The site on transcription factor E from Thermofilaceae posed a problem of mixed chemistry. Its helices presented leucines, valines and isoleucines among lysines and arginines, so a binder had to cover nonpolar surface while accommodating the charges around it. A helical minibinder of 74 residues was mutated against this site, and each mutant was compared with the working design, the best one up to that point. All structures and effects came from computation on the interface, not from experiment.

Target sequence: MSEKDQVLAILARKIHGDVAGRIIERLIKVGEATDEQLSQALGIEIGTIRRVLNELYESRLVKYRRVRDEEQGWYLYYWRLTDEYPTRVLEERRRKAVEVLKRRLEFEKSNSFFYCPSCGTRFSFDEVADNMFRCPYCGTDLEALDGNLVTEKLERAIKLLESIKFE

Starting binder: NILKKLEKKEKKFEKLYEEAKEISESEDSSEYNKKYDEFLELFLDLLEEALEKKDPVGIQIIVVIFLPKLQKLQ

A model of the two together, with the target as the first chain:
């Protein structure tokens, strides 16, 4: 099983659920299949198979070819794994994550924090200013927090994520 | 063997995620921040190890499995 196939199976299962993972694993084994063949092989209702196949197609994890059935006059759709590495899905997921982390980083940088030396709890200025800077849980006078390790970890995570090359 | 290591760490992540999600819903900011810091530390450890070993499959698994949980925890 190729590295691409391993990544595709993991992506399908985590993004689209267990049925999607089972479809990809079956397609790895047999190369291509119709929706009916997948339904029979997996023991899953055909409507569910069709819905999940369409989800996988929209995510560019599978593709199909059409073959005209000359006896019946309809088209048969044979589904298979995409030939492309799933870079687009990975890049989108990374972009969304970096955006969330950057928003958290701005929150951490824009606030003054305090901590309770008795229980170790951290509070923002706004959370404790109206309580005379005392811990709402134990009443201990709060201390201003010097430095912010969360900020350093967030900056590190963002830097590492932006450095990844998906191939 | 590496996949078994990642599966065990995924279970630890899942437990921490469910605990943090419950805390976020109760709005206990102090416990939430502790769990968030634990998540971030574990995420950094995994990502740094995969980058040092130049493990492209490991990196992609980390991005697929662990990164969405960080997105949800804000």
């Amino acid at each position: 099983m190729s590295e691409k196939d391993q990544v595709l199976a993991i992506l399908a299962r985590k993004i689209h659920g267990d049925v999607a993972g089972r479809i990809i694993e079956r397609l790895i084994k047999v190369g291509e299949a119709t929706d009916e063949q997948l339904s029979q092989a997996l023991g899953i209702e055909i409507g569910t198979i069709r819905r999940v196949l369409n989800e996988l197609y929209e995510s560019r994890l599978v593709k199909y070819r059409r073959v005209r059935d000359e006896e019946q006059g309809w088209y048969l759709y044979y589904w298979r794994l995409t030939d492309e590495y799933p870079t687009r899905v990975l890049e989108e997921r990374r972009r969304k994550a970096v955006e969330v982390l950057k928003r958290r980083l701005e929150f951490e940088k824009s606030n003054s924090f305090f901590y309770c030396p008795s229980c170790g709890t951290r509070f923002s200025f706004d959370e404790v200013a109206d309580n005379m800077f005392r811990c709402p849980y134990c009443g201990t006078d709060l201390e201003a927090l010097d430095g912010n390790l969360v900020t350093e970890k967030l900056e590190r995570a963002i830097k590492l994520l932006e450095s990844i090359k998906f191939e | 063997n590496i996949l078994k290591k990642l599966e065990k760490k995924e279970k630890k992540f899942e437990k921490l995620y469910e605990e943090a999600k419950e805390i976020s819903e109760s709005e206990d900011s102090s416990e939430y921040n502790k769990k968030y810091d634990e998540f971030l530390e574990l995420f950094l450890d995994l990502l740094e190890e995969a980058l040092e070993k130049k493990d492209p499959v490991g990196i992609q698994i980390i991005v697929v499995i662990f990164l969405p949980k960080l997105q949800k925890l804000q």

## P68Y

With P68Y on the binder, predicted affinity matched that of the working design, still the starting sequence. Pro68, in the third helix, lay against the target's Arg93, and tyrosine also reached Ile15. Elsewhere the binder lost contact with the target's Leu160, Leu161 and Ala97, which may have offset the gain.

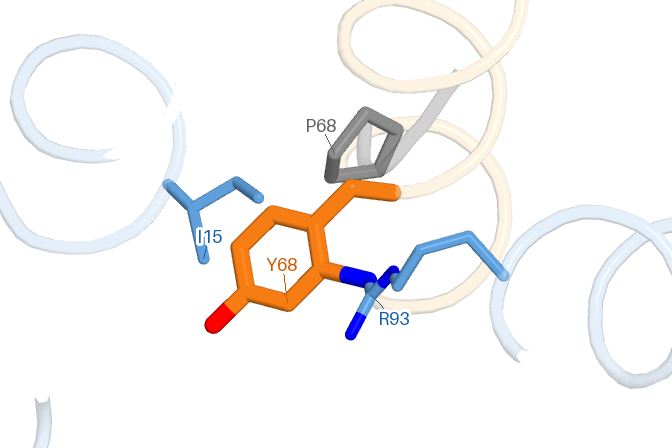
P68Y beside the target's Ile15 and Arg93, with the old side chain gray, the new one orange and target residues blue. Throughout, dashed lines are the polar contacts of just the one model drawn; the text counts only contacts that most of the models share.

## E10K

Following E10K, the modelled complex showed essentially unchanged binding. Glu10, in the first helix, formed a salt bridge with the target's Lys14, whereas lysine found no lasting partner. The ion pair apparently contributed little.

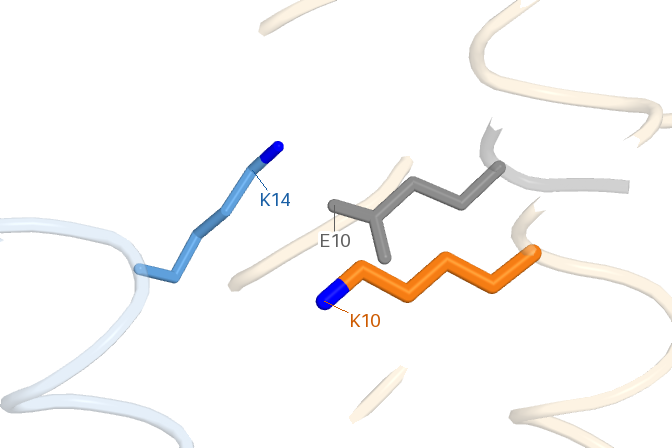
E10K with the target's Lys14.

## S30L and P56L

Given S30L and P56L, the mutant was expected to surpass the working design in binding, and it took over that role. The binder settled into a different position. Ser30, in the second helix, had touched the target's Thr121, whereas leucine lay against Phe123, Glu127 and Pro136, and the binder's Glu31 gained a hydrogen bond to the target's Tyr137. Position 56, in the third helix, went from grazing the target's Glu3 to grazing Ile164 and Lys165. Covering the aromatic and proline rings with leucine was a plausible benefit, but neither mutation was tested alone.

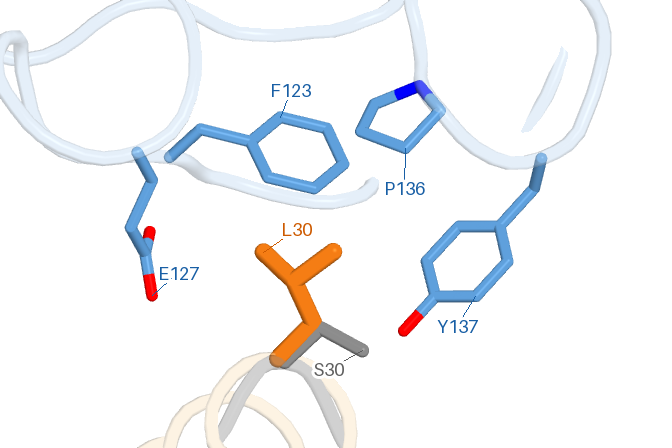
S30L with the target's Phe123, Glu127, Pro136 and Tyr137, the old binder laid onto the new pose.

## L30S and Y36K

L30S with Y36K decreased predicted affinity. Serine gave up the leucine's contacts with the target's Phe123, Glu127 and Pro136, making only a backbone hydrogen bond to Tyr137. Tyr36 had rested against the target's Arg104, while lysine, carrying the same charge as arginine, held no contact. Either loss could have been responsible.

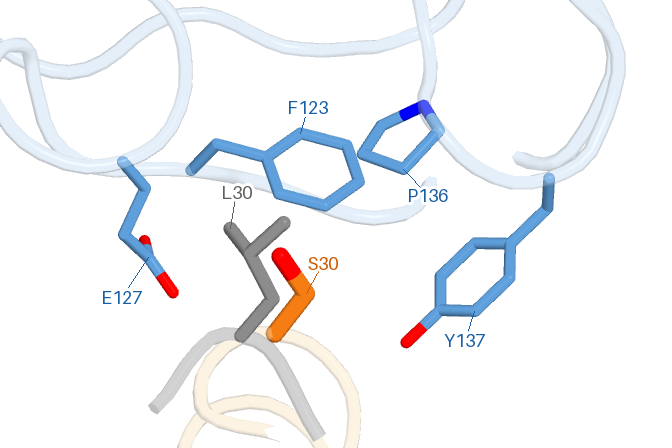
L30S with the target's Phe123, Glu127, Pro136 and Tyr137.

## V64Y

After V64Y, computed binding stayed about the same. Val64, in the third helix, met the target's Leu11, Ile15 and Arg93. Tyrosine kept these partners and added Val89, so there seemed to be room for a ring but no reward for it.

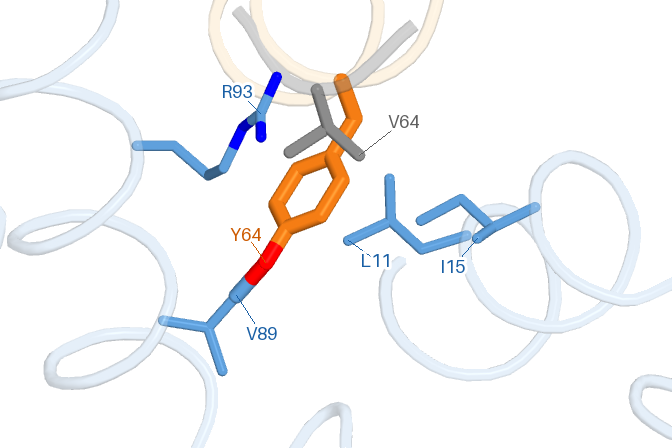
V64Y among the target's Leu11, Ile15, Val89 and Arg93.

## L3F

The L3F mutant was expected to roughly equal the working design. Leu3, near the binder's N-terminus, touched the target's Ile10, and phenylalanine extended the contact to Gln6. Either nonpolar side chain appeared adequate there.

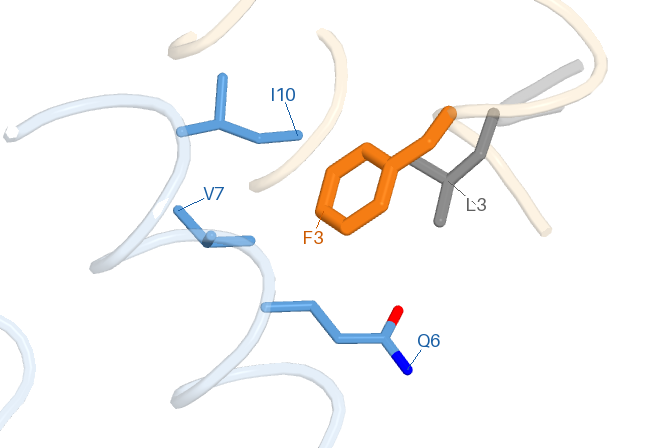
L3F near the target's Gln6, Val7 and Ile10.

## L44M and I65D

With L44M and I65D, predicted affinity fell sharply. Leu44, in the second helix, sat against the target's Lys153 and Leu154, and methionine exchanged Leu154 for Ala157. Ile65 had lain along the target's Lys14, which aspartate hardly reached despite its complementary charge. Both mutations may have loosened nonpolar packing, and their shares could not be separated in this mutant.

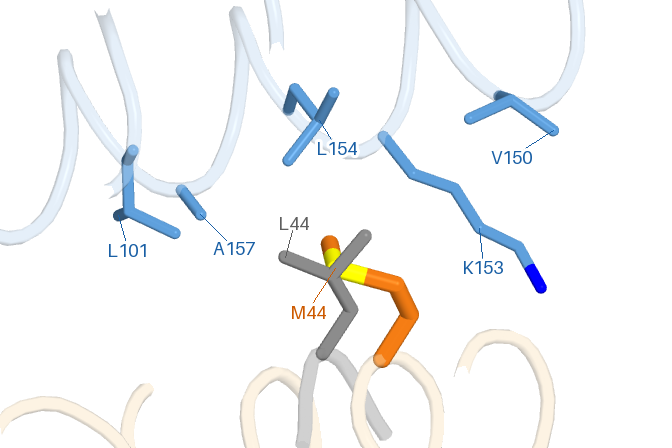
L44M with the target's Leu101, Val150, Lys153, Leu154 and Ala157.

## L44M

Following L44M alone, the modelled complex showed impaired binding. Methionine touched the target's Lys153 and Leu154 just as leucine had, so the contacts did not explain the result. Branched leucine may have fitted more snugly than the flexible chain. The drop was smaller than with I65D present, suggesting that the aspartate had added a cost.

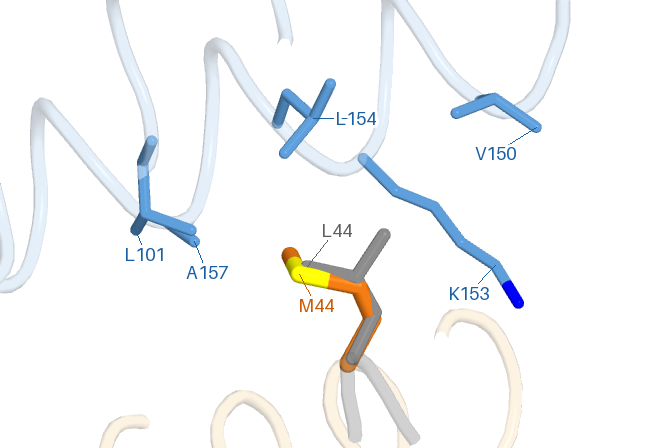
L44M amid the target's Leu101, Val150, Lys153, Leu154 and Ala157.

## E48D and V64F

Given E48D and V64F, the mutant was expected to fall short of the working design. The shorter aspartate retained Glu48's salt bridge to the target's Arg156. Phenylalanine at 64 kept the target's Leu11 and Arg93, lost Ile15, and reached Val89 and Leu90. Tyrosine's earlier tolerance there argued against bulk alone as the cause, but neither mutation could be singled out.

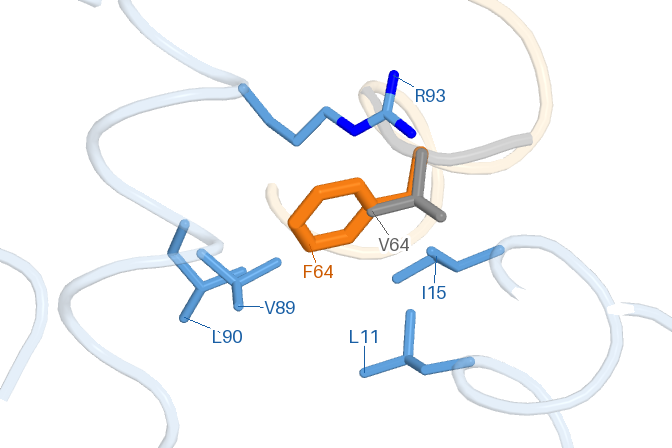
V64F with the target's Leu11, Ile15, Val89, Leu90 and Arg93.

## L3Q and L30K

L3Q with L30K lowered predicted affinity. The binder moved on the target, and position 3 traded the target's Ile10 for Glu25. Lys30 lay against the target's Tyr137 instead of Phe123, Glu127 and Pro136, and the hydrogen bonds from the binder's Glu31 and Asn33 disappeared. As with serine, removing Leu30 accompanied a decline, though again alongside a second mutation.

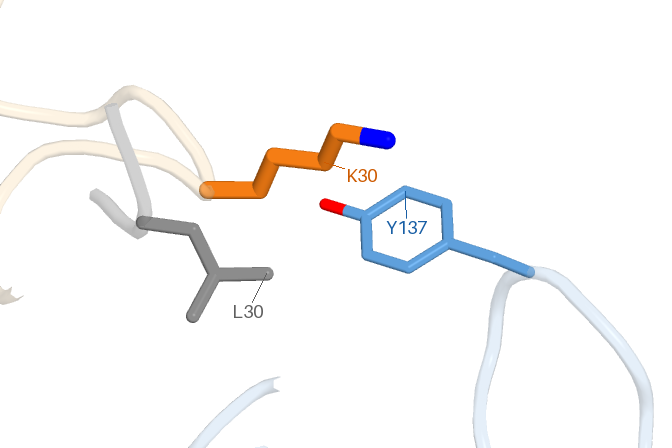
L30K beside the target's Tyr137, the old binder laid onto the new pose.

## L44M and D45E

After L44M and D45E, computed binding was severely impaired. Methionine left the target's Lys153 and Leu154 for Ala157, and glutamate failed to keep Asp45's salt bridge with Lys153. The decline exceeded that of L44M alone, so the length of the acid at 45 probably mattered as well as its charge.

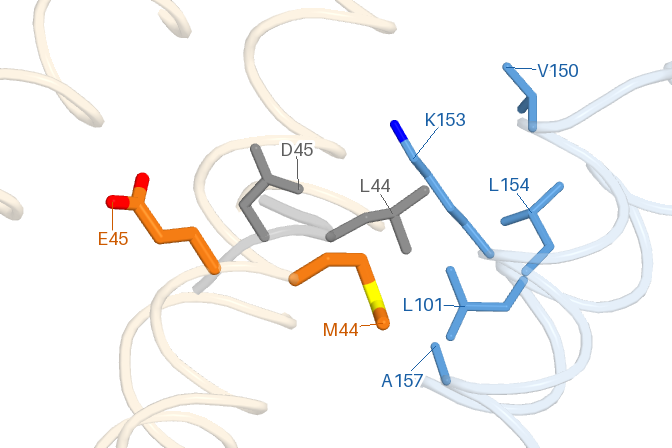
L44M and D45E near the target's Leu101, Val150, Lys153, Leu154 and Ala157.

## L51V

The L51V mutant was expected to bind less well than the working design. Leu51, late in the second helix, spanned the target's Ala157, Leu160, Leu161 and Ile164. Valine reached only Leu160 and was probably too short to cover this hydrophobic patch.

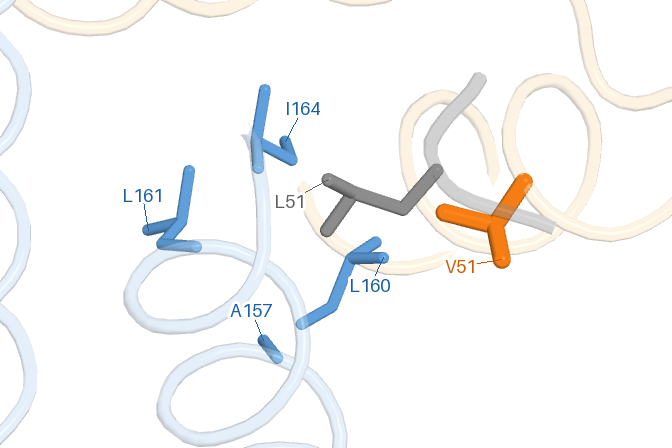
L51V with the target's Ala157, Leu160, Leu161 and Ile164.

## Q60A

Q60A increased predicted affinity, and this mutant became the working design. Gln60, in the third helix, had pressed against the target's Val7 and Leu90, whereas alanine touched only Val7. Elsewhere the binder's Leu44 and Leu47 reached the target's Leu101 and Leu161, respectively, and its Glu41 paired with the target's Lys153. Removing a bulky polar group from nonpolar surroundings may have let the helices seat more closely.

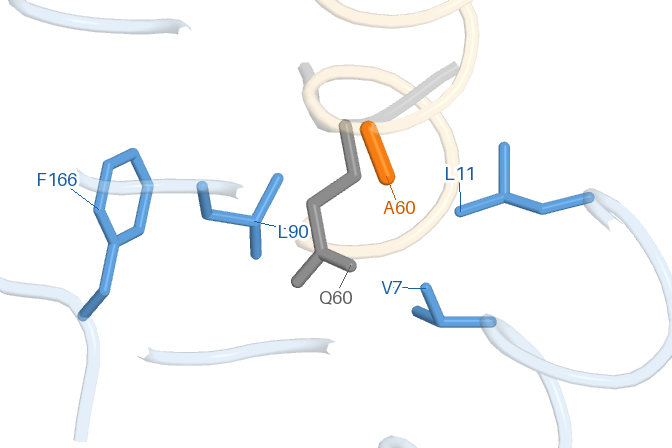
Q60A with the target's Val7, Leu11, Leu90 and Phe166.

## L44M with Ala60 in place

Following L44M on the new working design, modelled binding was strongly impaired. Methionine kept the target's Lys153 and Leu154 but lost the newly acquired Leu101. The binder's Leu56 also lost a backbone hydrogen bond to the target's Glu3. A closer fit around Leu44 may have made its replacement more costly than before.

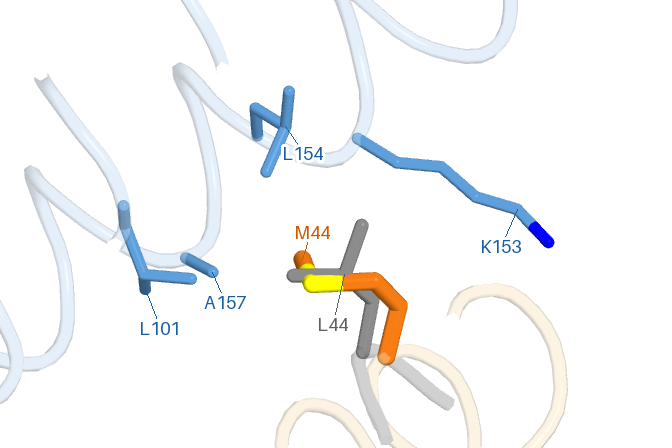
L44M with the target's Leu101, Lys153, Leu154 and Ala157.

## Y32K and Y36T

Given Y32K and Y36T, the mutant was expected to bind about as well as the working design. Neither tyrosine nor lysine at 32 engaged the target, and threonine only brushed the target's Arg104, against which Tyr36 had rested. The ring at 36 thus seemed dispensable, hinting that the earlier L30S/Y36K decline came from serine or from the lysine's charge.

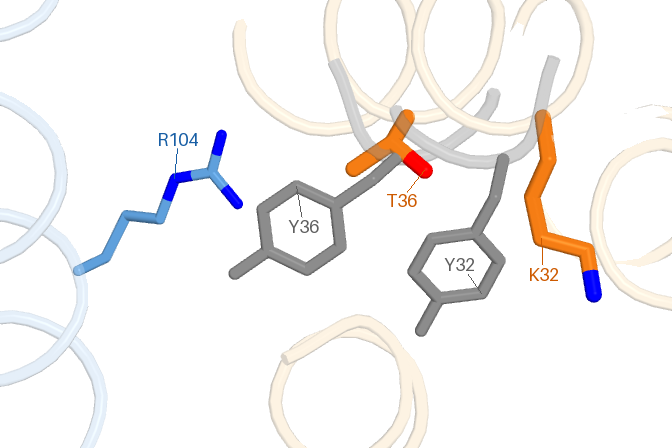
Y36T and Y32K, with the target's Arg104.

## V64Y and Q71E

With V64Y and Q71E, predicted affinity was about level with the working design. Tyrosine extended position 64 from the target's Leu11 to Ile15, Val89 and Arg93. Gln71 had hydrogen-bonded to the target's Arg93, whereas glutamate formed a salt bridge with Lys96, and both touched Val100. One polar interaction apparently substituted for another.

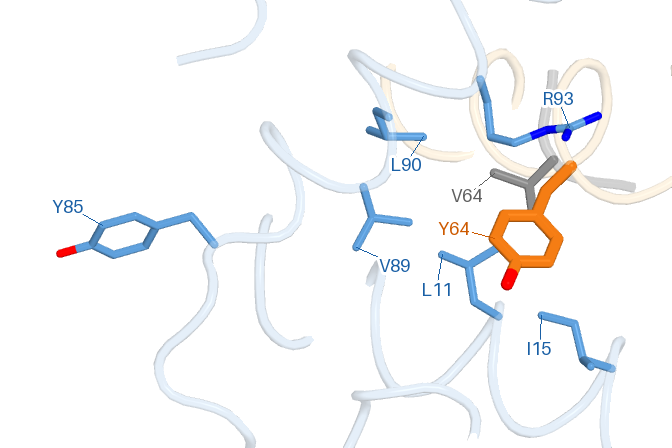
V64Y with the target's Leu11, Ile15, Tyr85, Val89, Leu90 and Arg93.

## V64Y and L67T

After V64Y and L67T, the computed complex showed weaker binding. Tyrosine made the same contacts as in the preceding mutant. Leu67 had covered the target's Lys96, Ala97 and Val100, and the smaller, more polar threonine lost Lys96. Since V64Y had been tolerated both alone and with Q71E, L67T was the likelier cause.

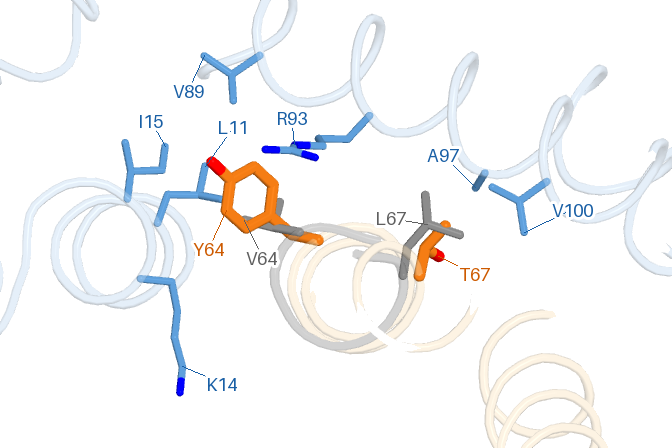
V64Y and L67T with the target's Leu11, Lys14, Ile15, Val89, Arg93, Ala97 and Val100.

## K34E

The K34E mutant was expected to fall short of the working design. Lys34, in the second helix, lay against the target's Thr121 and Tyr137, while glutamate kept no partner. The binder slid, carrying Leu30 from the target's Phe123, Glu127 and Pro136 to Tyr115 and Leu145. The long lysine chain may have helped hold this end of the helix in place.

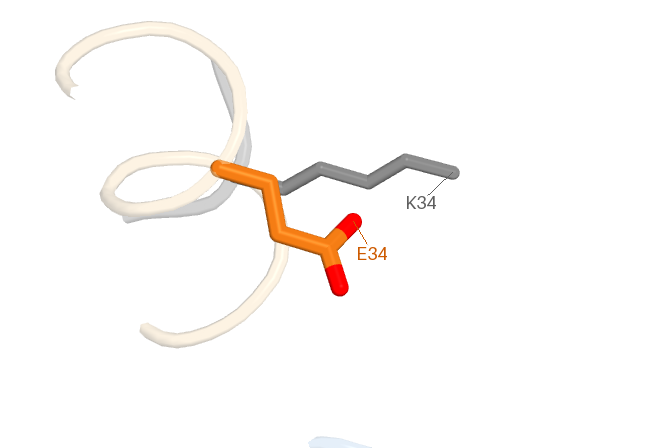
K34E, with the old binder laid onto the new pose and no target residue near enough to be drawn.

## The final design and the target's preferences

The best design carried S30L, P56L and Q60A. It was predicted to bind far better than the starting sequence, with a confidently modelled interface.

Final binder: NILKKLEKKEKKFEKLYEEAKEISESEDSLEYNKKYDEFLELFLDLLEEALEKKDLVGIAIIVVIFLPKLQKLQ

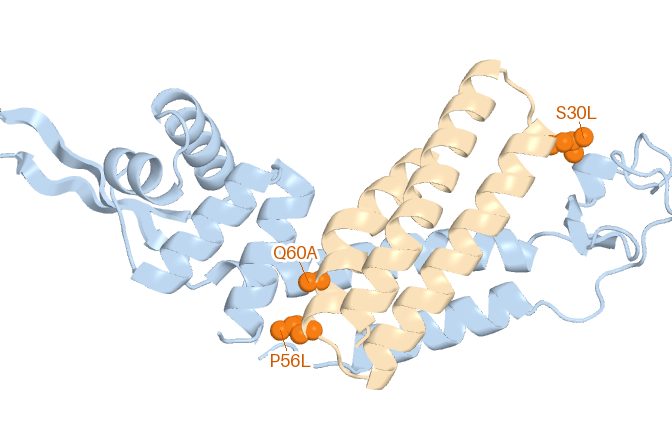
The whole final complex, with the target pale blue, the binder pale orange and the side chains that differ from the start as orange spheres.

The predictions favored leucines on the target's nonpolar patches. The evidence was clearest for the binder's Leu44, against the target's Leu101, Lys153 and Leu154, and for Leu51, against Leu160, Leu161 and Ile164. Paired mutations also supported Leu30, over the target's Phe123 and Pro136, and Leu67, over Ala97 and Val100. Leu56, never tested alone, ended up against the target's Val7, Leu90 and Phe166, and neighboring position 60 did better with alanine than with glutamine.

Around this core, the models favored keeping the binder's Lys34 against the target's Tyr137, and probably Asp45 paired with Lys153 and Ile65 along Lys14. Binder positions 3, 10, 32, 36, 64, 68 and 71 each tolerated a substitution, but larger aromatic side chains brought no predicted gain. The changes to avoid were methionine at 44, valine at 51 and glutamate at 34, and, less certainly, polar residues at 30, 65 and 67 or a longer acid at 45.